The target is a UspA domain-containing protein from Actinomycetes.

Target sequence: MTVAVAHHDSPEGHAALRAGAELARRLGGDLAILHVLDDDLTGDVEAARLDAGGRVARAIEGLGEEIRHSVHVVAAGGDVAQALIDLSTESDAEMLVIGSRRRSPVGKLLMGSVVQRVVLDSPVPVLVVKP

Starting minibinder sequence: MKLYYDKNFTDEEIADGAALAEELFGEKPEIDDEGLTFSELISLADEDDSPNLLNSKKKIFKVSKD

The predicted pose of the binder on its target:
């Protein structure tokens, strides 16, 4: 049983990590932490992967509990939603957790195109959480 | 906890969404009296401070903890 989490170093990404860890623990399964690098990277991609891995490791330590997990960092090549779906499938995840921003004062949907596409296109259950 | 669904969903699809919500949150949801459109589901999620959207078998549900 694998729960995938779409993680970013942001309030919504941290909320997704916490929710995913709780679900994996409750379901007696593993956590697959998925991190997609920013498309606007102008530097060394390998250095960016290592830096992201370090930030994910610190976020896991912040949970305060041990949980069996794996970390997957990739560059999206322009389609973050598809990269998240592909990674969750490659990890044999049975569900995907993704974070969404709090409501906008403008009243428009703030679920962003990436979150909306993941919710609509994912072949596995998707849980959307807010911080 | 309350579960909202698309007005075009079958009883079986609604039951599948309710079962998933119960598994994830540890309590059986109350099923809302009427279905919503996709746009209404998304708007409700945007208005809620703690929206939980679920996709089960490509069917979208809104779960409200309050």
């Amino acid at each position: 049983m694998t729960v995938a989490v779409a993680h970013h170093d942001s309030p919504e990404g941290h909320a997704a990590l916490r929710a995913g860890a709780e679900l994996a623990r409750r379901l007696g399964g593993d956590l697959a932490i998925l991190h997609v690098l920013d498309d606007d990277l102008t530097g060394d991609v390998e250095a960016a992967r290592l830096d992201a891995g370090g930030r994910v490791a610190r976020a896991i330590e912040g949970l305060g509990e041990e949980i069996r997990h794996s970390v997957h960092v990739v560059a999206a090549g322009g389609d973050v939603a598809q990269a998240l779906i592909d990674l969750s499938t490659e990890s044999d995840a049975e569900m995907l957790v993704i974070g969404s921003r709090r409501r906008s004062p403008v009243g428009k949907l703030l679920m962003g195109s990436v979150v909306q596409r993941v919710v609509l296109d994912s072949p596995v259950p998707v849980l959307v959480v807010k911080p | 906890m309350k579960l909202y669904y698309d007005k075009n969903f079958t009883d079986e699809e609604i039951a599948d969404g309710a079962a998933l919500a119960e598994e994830l949150f540890g309590e059986k949801p109350e099923i809302d009296d009427e279905g919503l459109t996709f746009s209404e589901l998304i708007s409700l999620a945007d208005e809620d401070d703690s929206p939980n959207l679920l996709n089960s078998k490509k069917k979208i549900f809104k779960v409200s903890k309050d």

All structures and binding outcomes here are computed predictions, with no measured affinities behind them.

What happens when the starting binder receives Glu23Lys and Asn55Gln? The modelled interface improves greatly, and this pair becomes the baseline. The starting design cannot be placed confidently on the target, but now Lys23, in the binder's first helix, lies against target Leu27 and forms a salt bridge with target Glu94. Gln55, in the second strand, packs against target Val119 and Val126, hydrogen-bonds to the backbone of target Val119 and Ser122, and pairs its own backbone with target Val126. The reversed charge and the longer amide both plausibly help, though their shares cannot be separated.

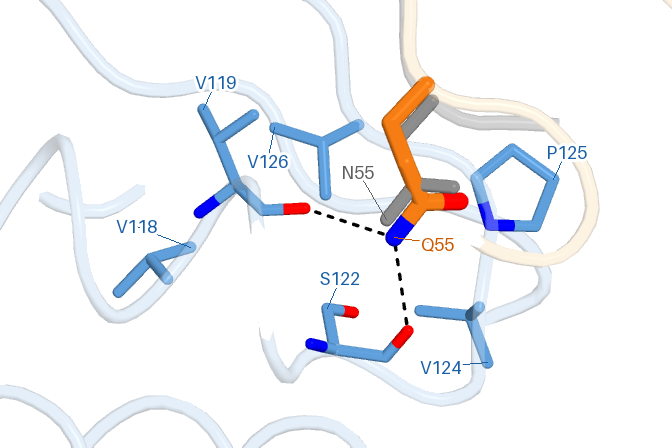
Asn55Gln near target Val119, Ser122 and Val126, with the old side chain gray, the new one orange and target residues blue. Here and below, any dashes link polar atoms that lie close in one sampled model; some don't hold up in repeat predictions, and the text doesn't count them.

How does that baseline respond to Glu47Arg and Gln55Lys? Predicted binding is weaker, so neither is kept. Loop position 47 has no steady target contact with either residue. Lys55 retains the strand pairing and valine packing, but hydrogen-bonds to the backbone of target Leu120 in place of Ser122. Binder Leu24 also loses target Leu23. An amide can both donate and accept hydrogen bonds, which may suit this stretch of backbone better than lysine's charged tip.

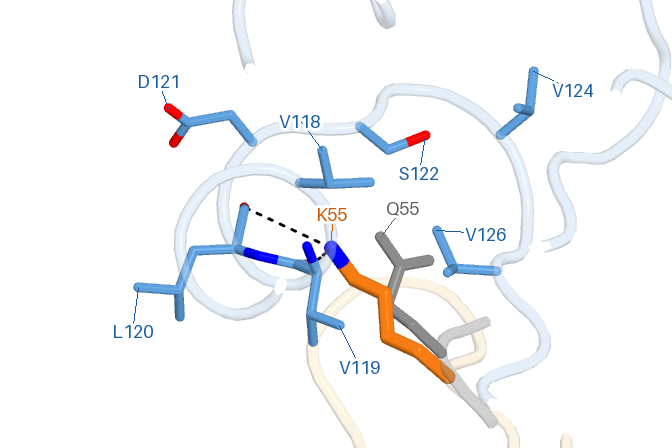
Gln55Lys beside target Val119, Leu120, Ser122 and Val126.

What about Ser43Glu in the second helix, with Asp66Asn at the chain's end? The pair is predicted to be tolerated, with no gain, and the baseline stands. Neither position touches the target steadily before or after, so the altered charges have no direct partner.

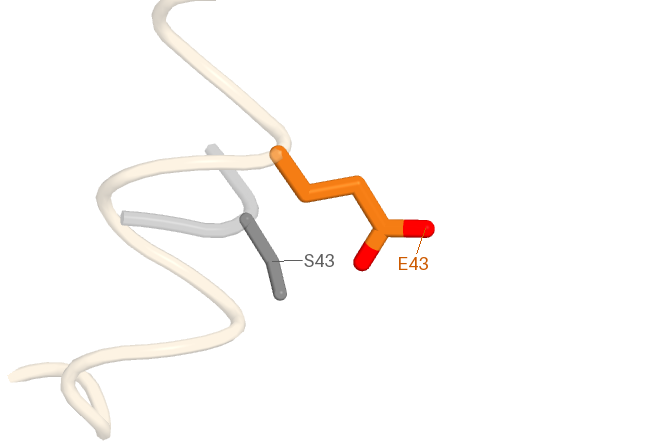
Ser43Glu, with no target residue close enough to draw.

How do Leu24Ala, Glu47Val, Asp48Ile and Leu53Gln fare together? The variant is far inferior by the score and is dropped. No reliable docking remains. In the baseline, Leu24 of the first helix rests on target Leu23, Met95 and Leu127, while Leu53 of the second strand covers target Met111 and Val128. Shrinking one leucine and making the other polar probably strips away hydrophobic packing. The loop mutations may contribute too, since the backbone of binder Asp48 hydrogen-bonds to target Lys130 in the baseline.

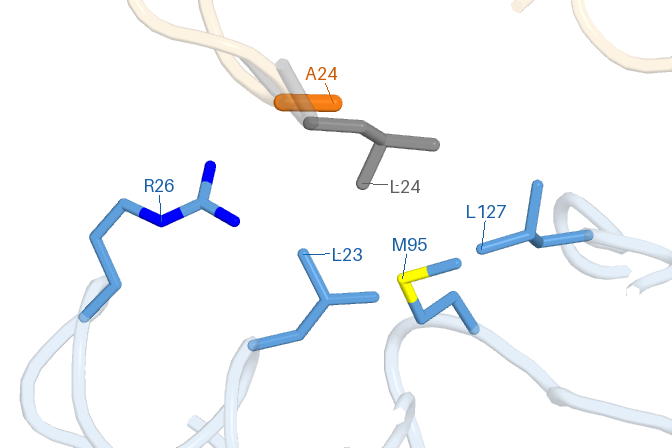
Leu24Ala laid onto the baseline pose, near target Leu23, Arg26, Met95 and Leu127.

What does Glu47Arg do alone? The modelled interface is essentially unchanged, and Glu47 stays. Neither side chain finds a steady partner on the target. This points to Gln55Lys as the likely cause of the loss in the second trial.

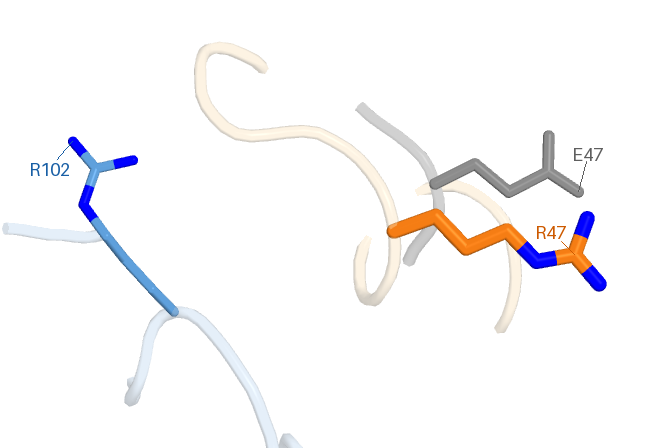
Glu47Arg in the vicinity of target Arg102.

And an aromatic ring at the same place, Glu47Tyr? It is about level with the baseline by the score and is not adopted. Tyrosine makes no lasting target contact either, and small shifts elsewhere bring no net change. This loop position appears indifferent to quite varied chemistry.

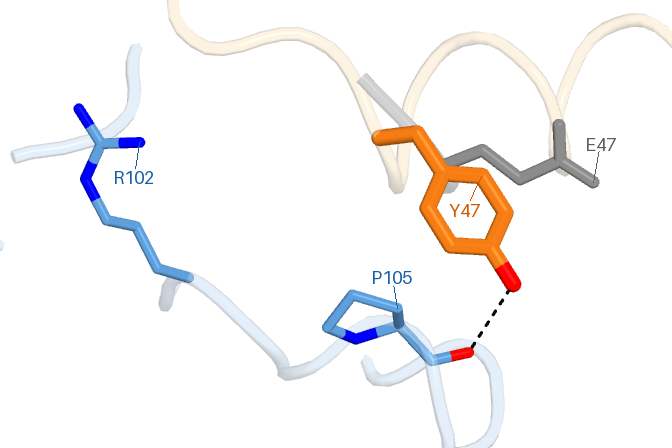
Glu47Tyr with target Arg102 and Pro105.

What follows from Leu54Met in the second strand? Predicted binding stays about the same, so leucine remains. Leu54 packs against target Leu127, whereas methionine only grazes target Val126. Meanwhile binder Lys23 gains contacts with target Arg26 and Met95, which may offset the lost packing.

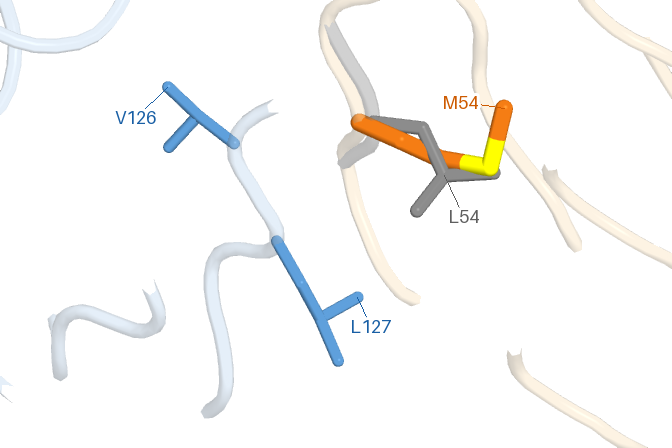
Leu54Met next to target Val126 and Leu127.

What comes of the charge-preserving loop mutations Asp49Glu and Lys58Arg? They are predicted to be tolerated, without advantage, and are not carried forward. Asp49 has a salt bridge with target Arg102, which the longer glutamate hardly reaches. Lys58 leans on target Asp121, while arginine packs against both Asp121 and Ser122 and hydrogen-bonds to their backbone. A loss and a gain may cancel, or neither may matter much.

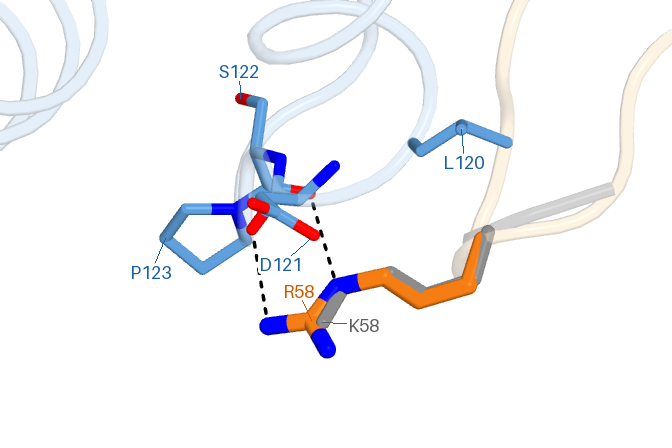
Lys58Arg beside target Leu120, Asp121 and Ser122.

What is the effect of Asp46Tyr and Asn52Ile? The modelled interface neither improves nor deteriorates appreciably, and the baseline holds. In the second helix, Asp46 touches target Leu110; tyrosine keeps that contact, spreads over target Arg102 and Arg103, and hydrogen-bonds to the latter's backbone. In the second strand, Ile52 sits on target Leu127 just as asparagine does. Added contacts evidently need not mean a better prediction.

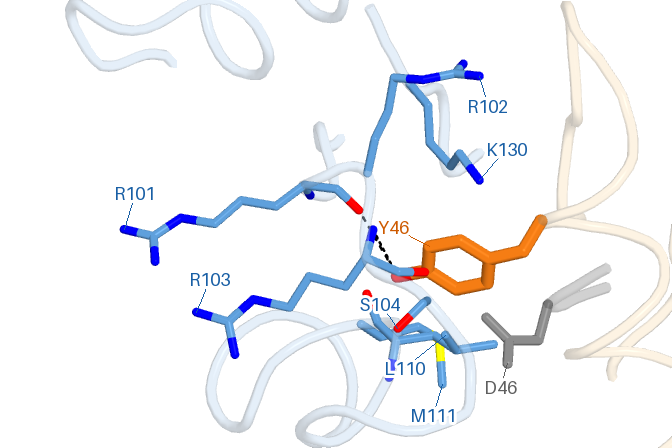
Asp46Tyr near target Arg102, Arg103 and Leu110.

How does the binder take Asp49Ser and Leu54Asn? Predicted binding is much weaker, and both are discarded. The binder no longer settles into a trustworthy pose. Serine lacks the charge that pairs Asp49 with target Arg102, and asparagine puts a polar group where Leu54 meets target Leu127. Since earlier trials loosen each contact harmlessly, the loss of hydrophobic character at 54 is a plausible cause, but it is not isolated.

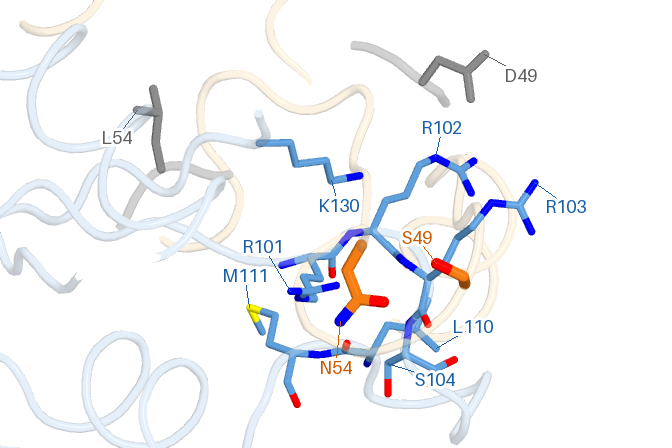
The Leu54Asn and Asp49Ser variant laid onto the baseline pose, with target Arg102, Leu110, Met111 and Lys130.

Where do Leu24Gln, Phe25Tyr, Leu53Gly and Ile60Leu lead? The set is predicted to be severely damaging and is rejected. The model cannot place this binder with confidence. Leu24 turns polar, and Leu53 loses the side chain that covers target Met111 and Val128; glycine may also loosen the strand that pairs with the target. Binder Phe25 only brushes target Arg26 and Leu127 in the baseline, and Ile60 of the third strand packs on target Val119. Suspicion again falls on the two leucines, without singling either out.

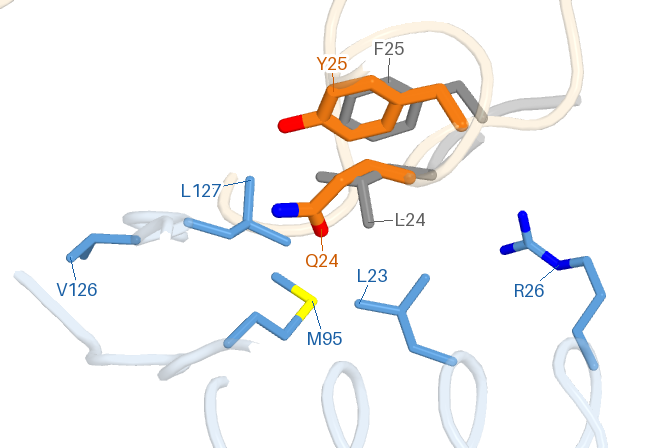
Leu24Gln and Phe25Tyr laid onto the baseline pose, near target Leu23, Arg26, Met95 and Leu127.

What results from Ala45Leu, Asp49His, Leu54Met and Gln55Lys? The modelled interface deteriorates sharply, so the baseline is retained. No dependable binding position emerges. Met54 is harmless alone, but Lys55 is already suspect, and histidine gives up the negative charge facing target Arg102. Ala45, in the second helix, hydrogen-bonds through its backbone to target Lys130, an arrangement that a bulkier leucine might disturb. Several costs may be adding up.

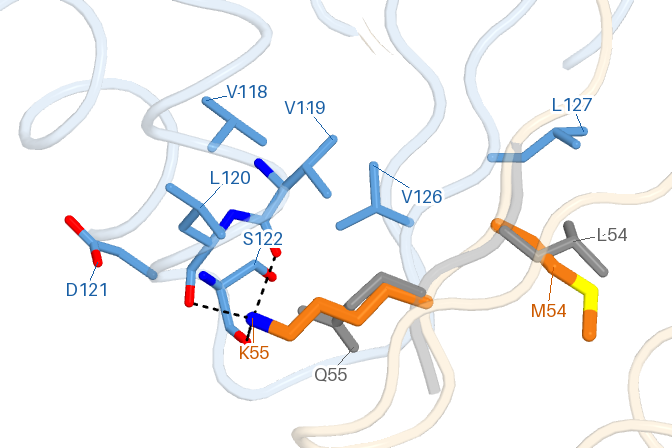
Gln55Lys and Leu54Met near target Val119, Ser122, Val126 and Leu127.

How do Ile42Val, Glu47Gln, Leu54Ile and Lys58Ile compare with the baseline? They are inferior by the score and are set aside. Ile42 in the second helix packs on target Leu109, but valine merely skims target Leu110. Ile54 has only a faint hold on target Val126 and Leu127, and Ile58 trades packing on target Asp121 for glancing contacts nearby. Gln47 comes just within reach of target Arg103 and Lys130. Looser packing in several places probably accounts for the decline.

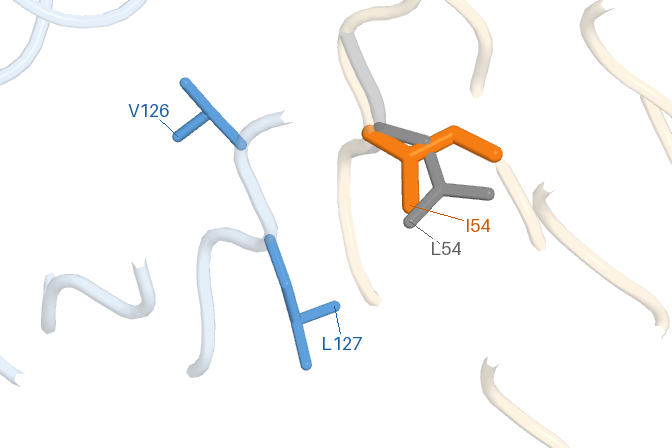
Leu54Ile alongside target Val126 and Leu127.

What do Asp49Met, Asn52Asp, Gln55Tyr and Lys58Glu bring? Predicted binding is weaker, and none is kept. The binder shifts, and all four positions lose their steady target contacts. Binder Leu53 also gives up its strand pairing with target Val128, while binder Phe38 and Ile42 find new hydrophobic partners. Tyrosine may not fit where glutamine meets the target backbone, and Glu58 may be repelled by target Asp121.

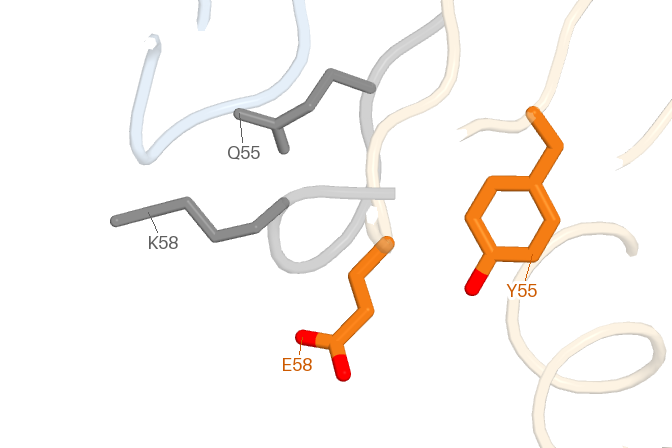
Gln55Tyr and Lys58Glu, with the baseline binder laid onto the variant's pose and no target residue near enough to draw.

What happens with Asn8Ser, Ile42Val, Ser56Phe and Lys62Ala? The modelled interface improves, and all four enter the baseline. Ser56 in the second strand has no steady partner, but phenylalanine packs against target Pro125, a natural match between an aromatic face and a proline ring. Position 42 moves from target Leu109 to Met111, and binder Glu47 and Ser50 gain hydrogen bonds to target Lys130. Positions 8 and 62 stay off the interface. Phe56 is an appealing explanation, although it is not tested alone. Val42 also appears in a losing variant, so its value is uncertain.

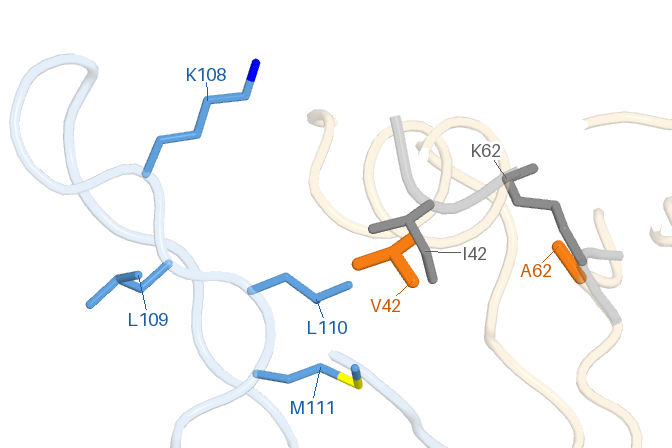
The Ile42Val and Lys62Ala variant, with target Lys108, Leu109, Leu110 and Met111.

How does this baseline respond to Leu20Tyr and Asp49Pro? The pair is predicted to be advantageous and is carried forward. Tyr20 in the first helix packs on target Pro125 as leucine does, perhaps with a better-matched flat surface. Asp49 by now scarcely touches target Arg102, and proline makes no steady contact, though it may stiffen the loop. The salt bridge from binder Lys23 to target Glu94 disappears. The contacts do not clearly explain the gain, but neither that bridge nor an acid at 49 is essential here.

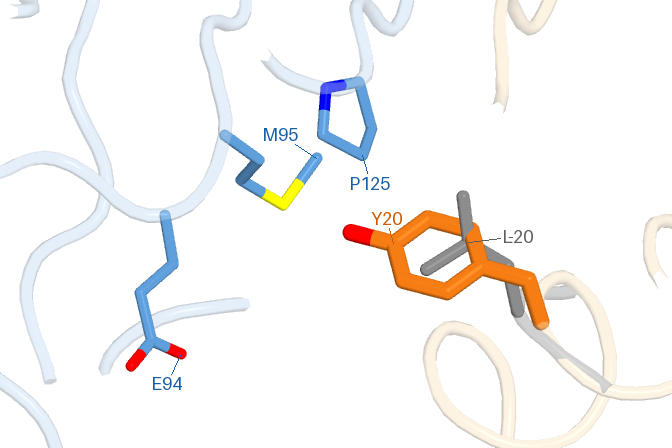
Leu20Tyr near target Glu94, Met95 and Pro125.

What does Leu24Arg do by itself? Predicted binding is far weaker, and leucine stays. Arginine keeps the backbone hydrogen bond to target Arg26 and the packing on target Met95, and even adds a salt bridge with target Glu94. However, it loses the contact with target Leu23. The likely lesson is that this hydrophobic patch needs a nonpolar partner, for which a salt bridge is no substitute. That fits the poor showing of the variants carrying Ala24 and Gln24.

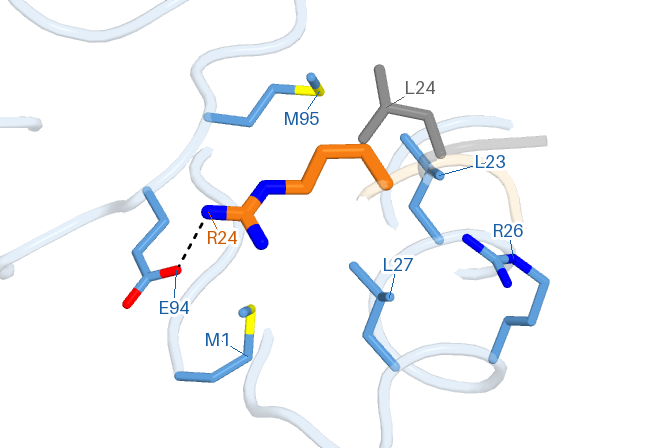
Leu24Arg among target Leu23, Arg26, Glu94 and Met95.

What about Ala62Leu in the third strand? It is superior by the score and joins the baseline. Neither residue has a steady target contact, yet binder Leu53 gains packing on target Val119, and binder Lys23 on target Leu27. The benefit is presumably indirect, perhaps through firmer packing within the binder.

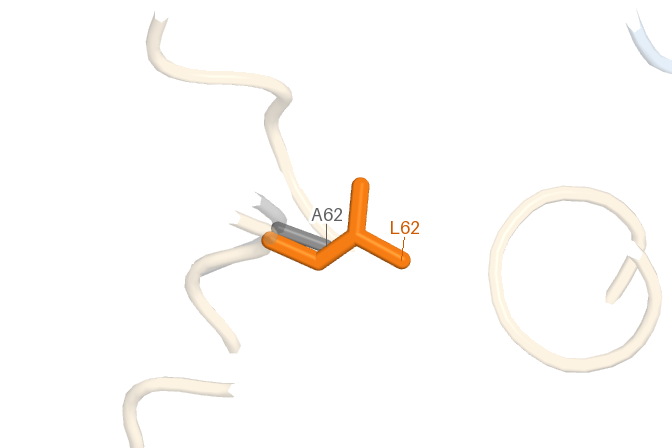
Ala62Leu, with no target residue within drawing range.

What comes of Glu47Arg together with Asp48Val? Predicted binding is much the same, and the baseline is unchanged. Position 47 again has no steady partner, while valine removes the salt bridge that Asp48 now makes with target Arg102. Binder Asn52 and Gln55 gain contacts along the target strand as binder Ser50 and Leu53 lose some. This salt bridge, too, appears dispensable.

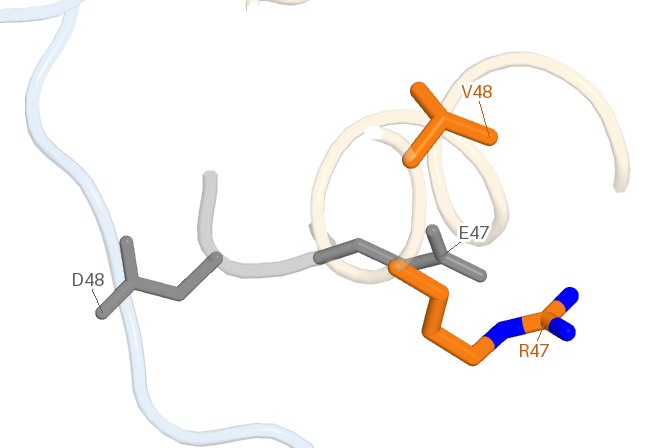
Asp48Val and Glu47Arg, with the baseline binder laid onto the variant's pose and no target residue close enough to show.

The best design overall is the baseline reached with Ala62Leu. It is far superior to the start by the score and has a confidently predicted interface. It carries Asn8Ser, Leu20Tyr, Glu23Lys, Ile42Val, Asp49Pro, Asn55Gln, Ser56Phe and Lys62Leu.

Final sequence: MKLYYDKSFTDEEIADGAAYAEKLFGEKPEIDDEGLTFSELVSLADEDPSPNLLQFKKKIFLVSKD

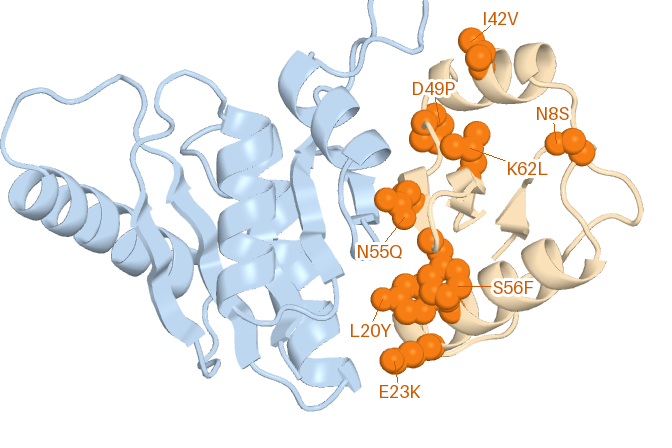
The whole final complex, with the target pale blue, the binder pale orange and side chains that differ from the start as orange spheres.

For this target, the predictions favor a binder strand that pairs with target Val126 and Val128, flanked by hydrophobic packing. On that strand, Leu53 covers target Met111, Val119 and Val128, and the neutral amide of Gln55 reaches the backbone of target Val119 and Ser122. From the first helix, Leu24 rests on target Leu23 and Met95, the side-chain preference most directly supported, while Lys23 lies on target Leu27 and Phe25 on target Leu127. Aromatic rings at binder positions 20 and 56 suit target Pro125, and lysine or arginine at 58 suits the turn around target Asp121. Leucine or methionine serves at 54, and leucine beats alanine at 62 without touching the target.

The predictions argue against charge at binder position 24 and lysine at 55. Less firmly, because those mutations come in groups, they disfavor small or polar residues at 24 and 53, asparagine at 54, tyrosine at 55 and an acid at 58. Varying position 47 offers little, and salt bridges to target Glu94 or Arg102 are not worth sacrificing hydrophobic packing or strand pairing.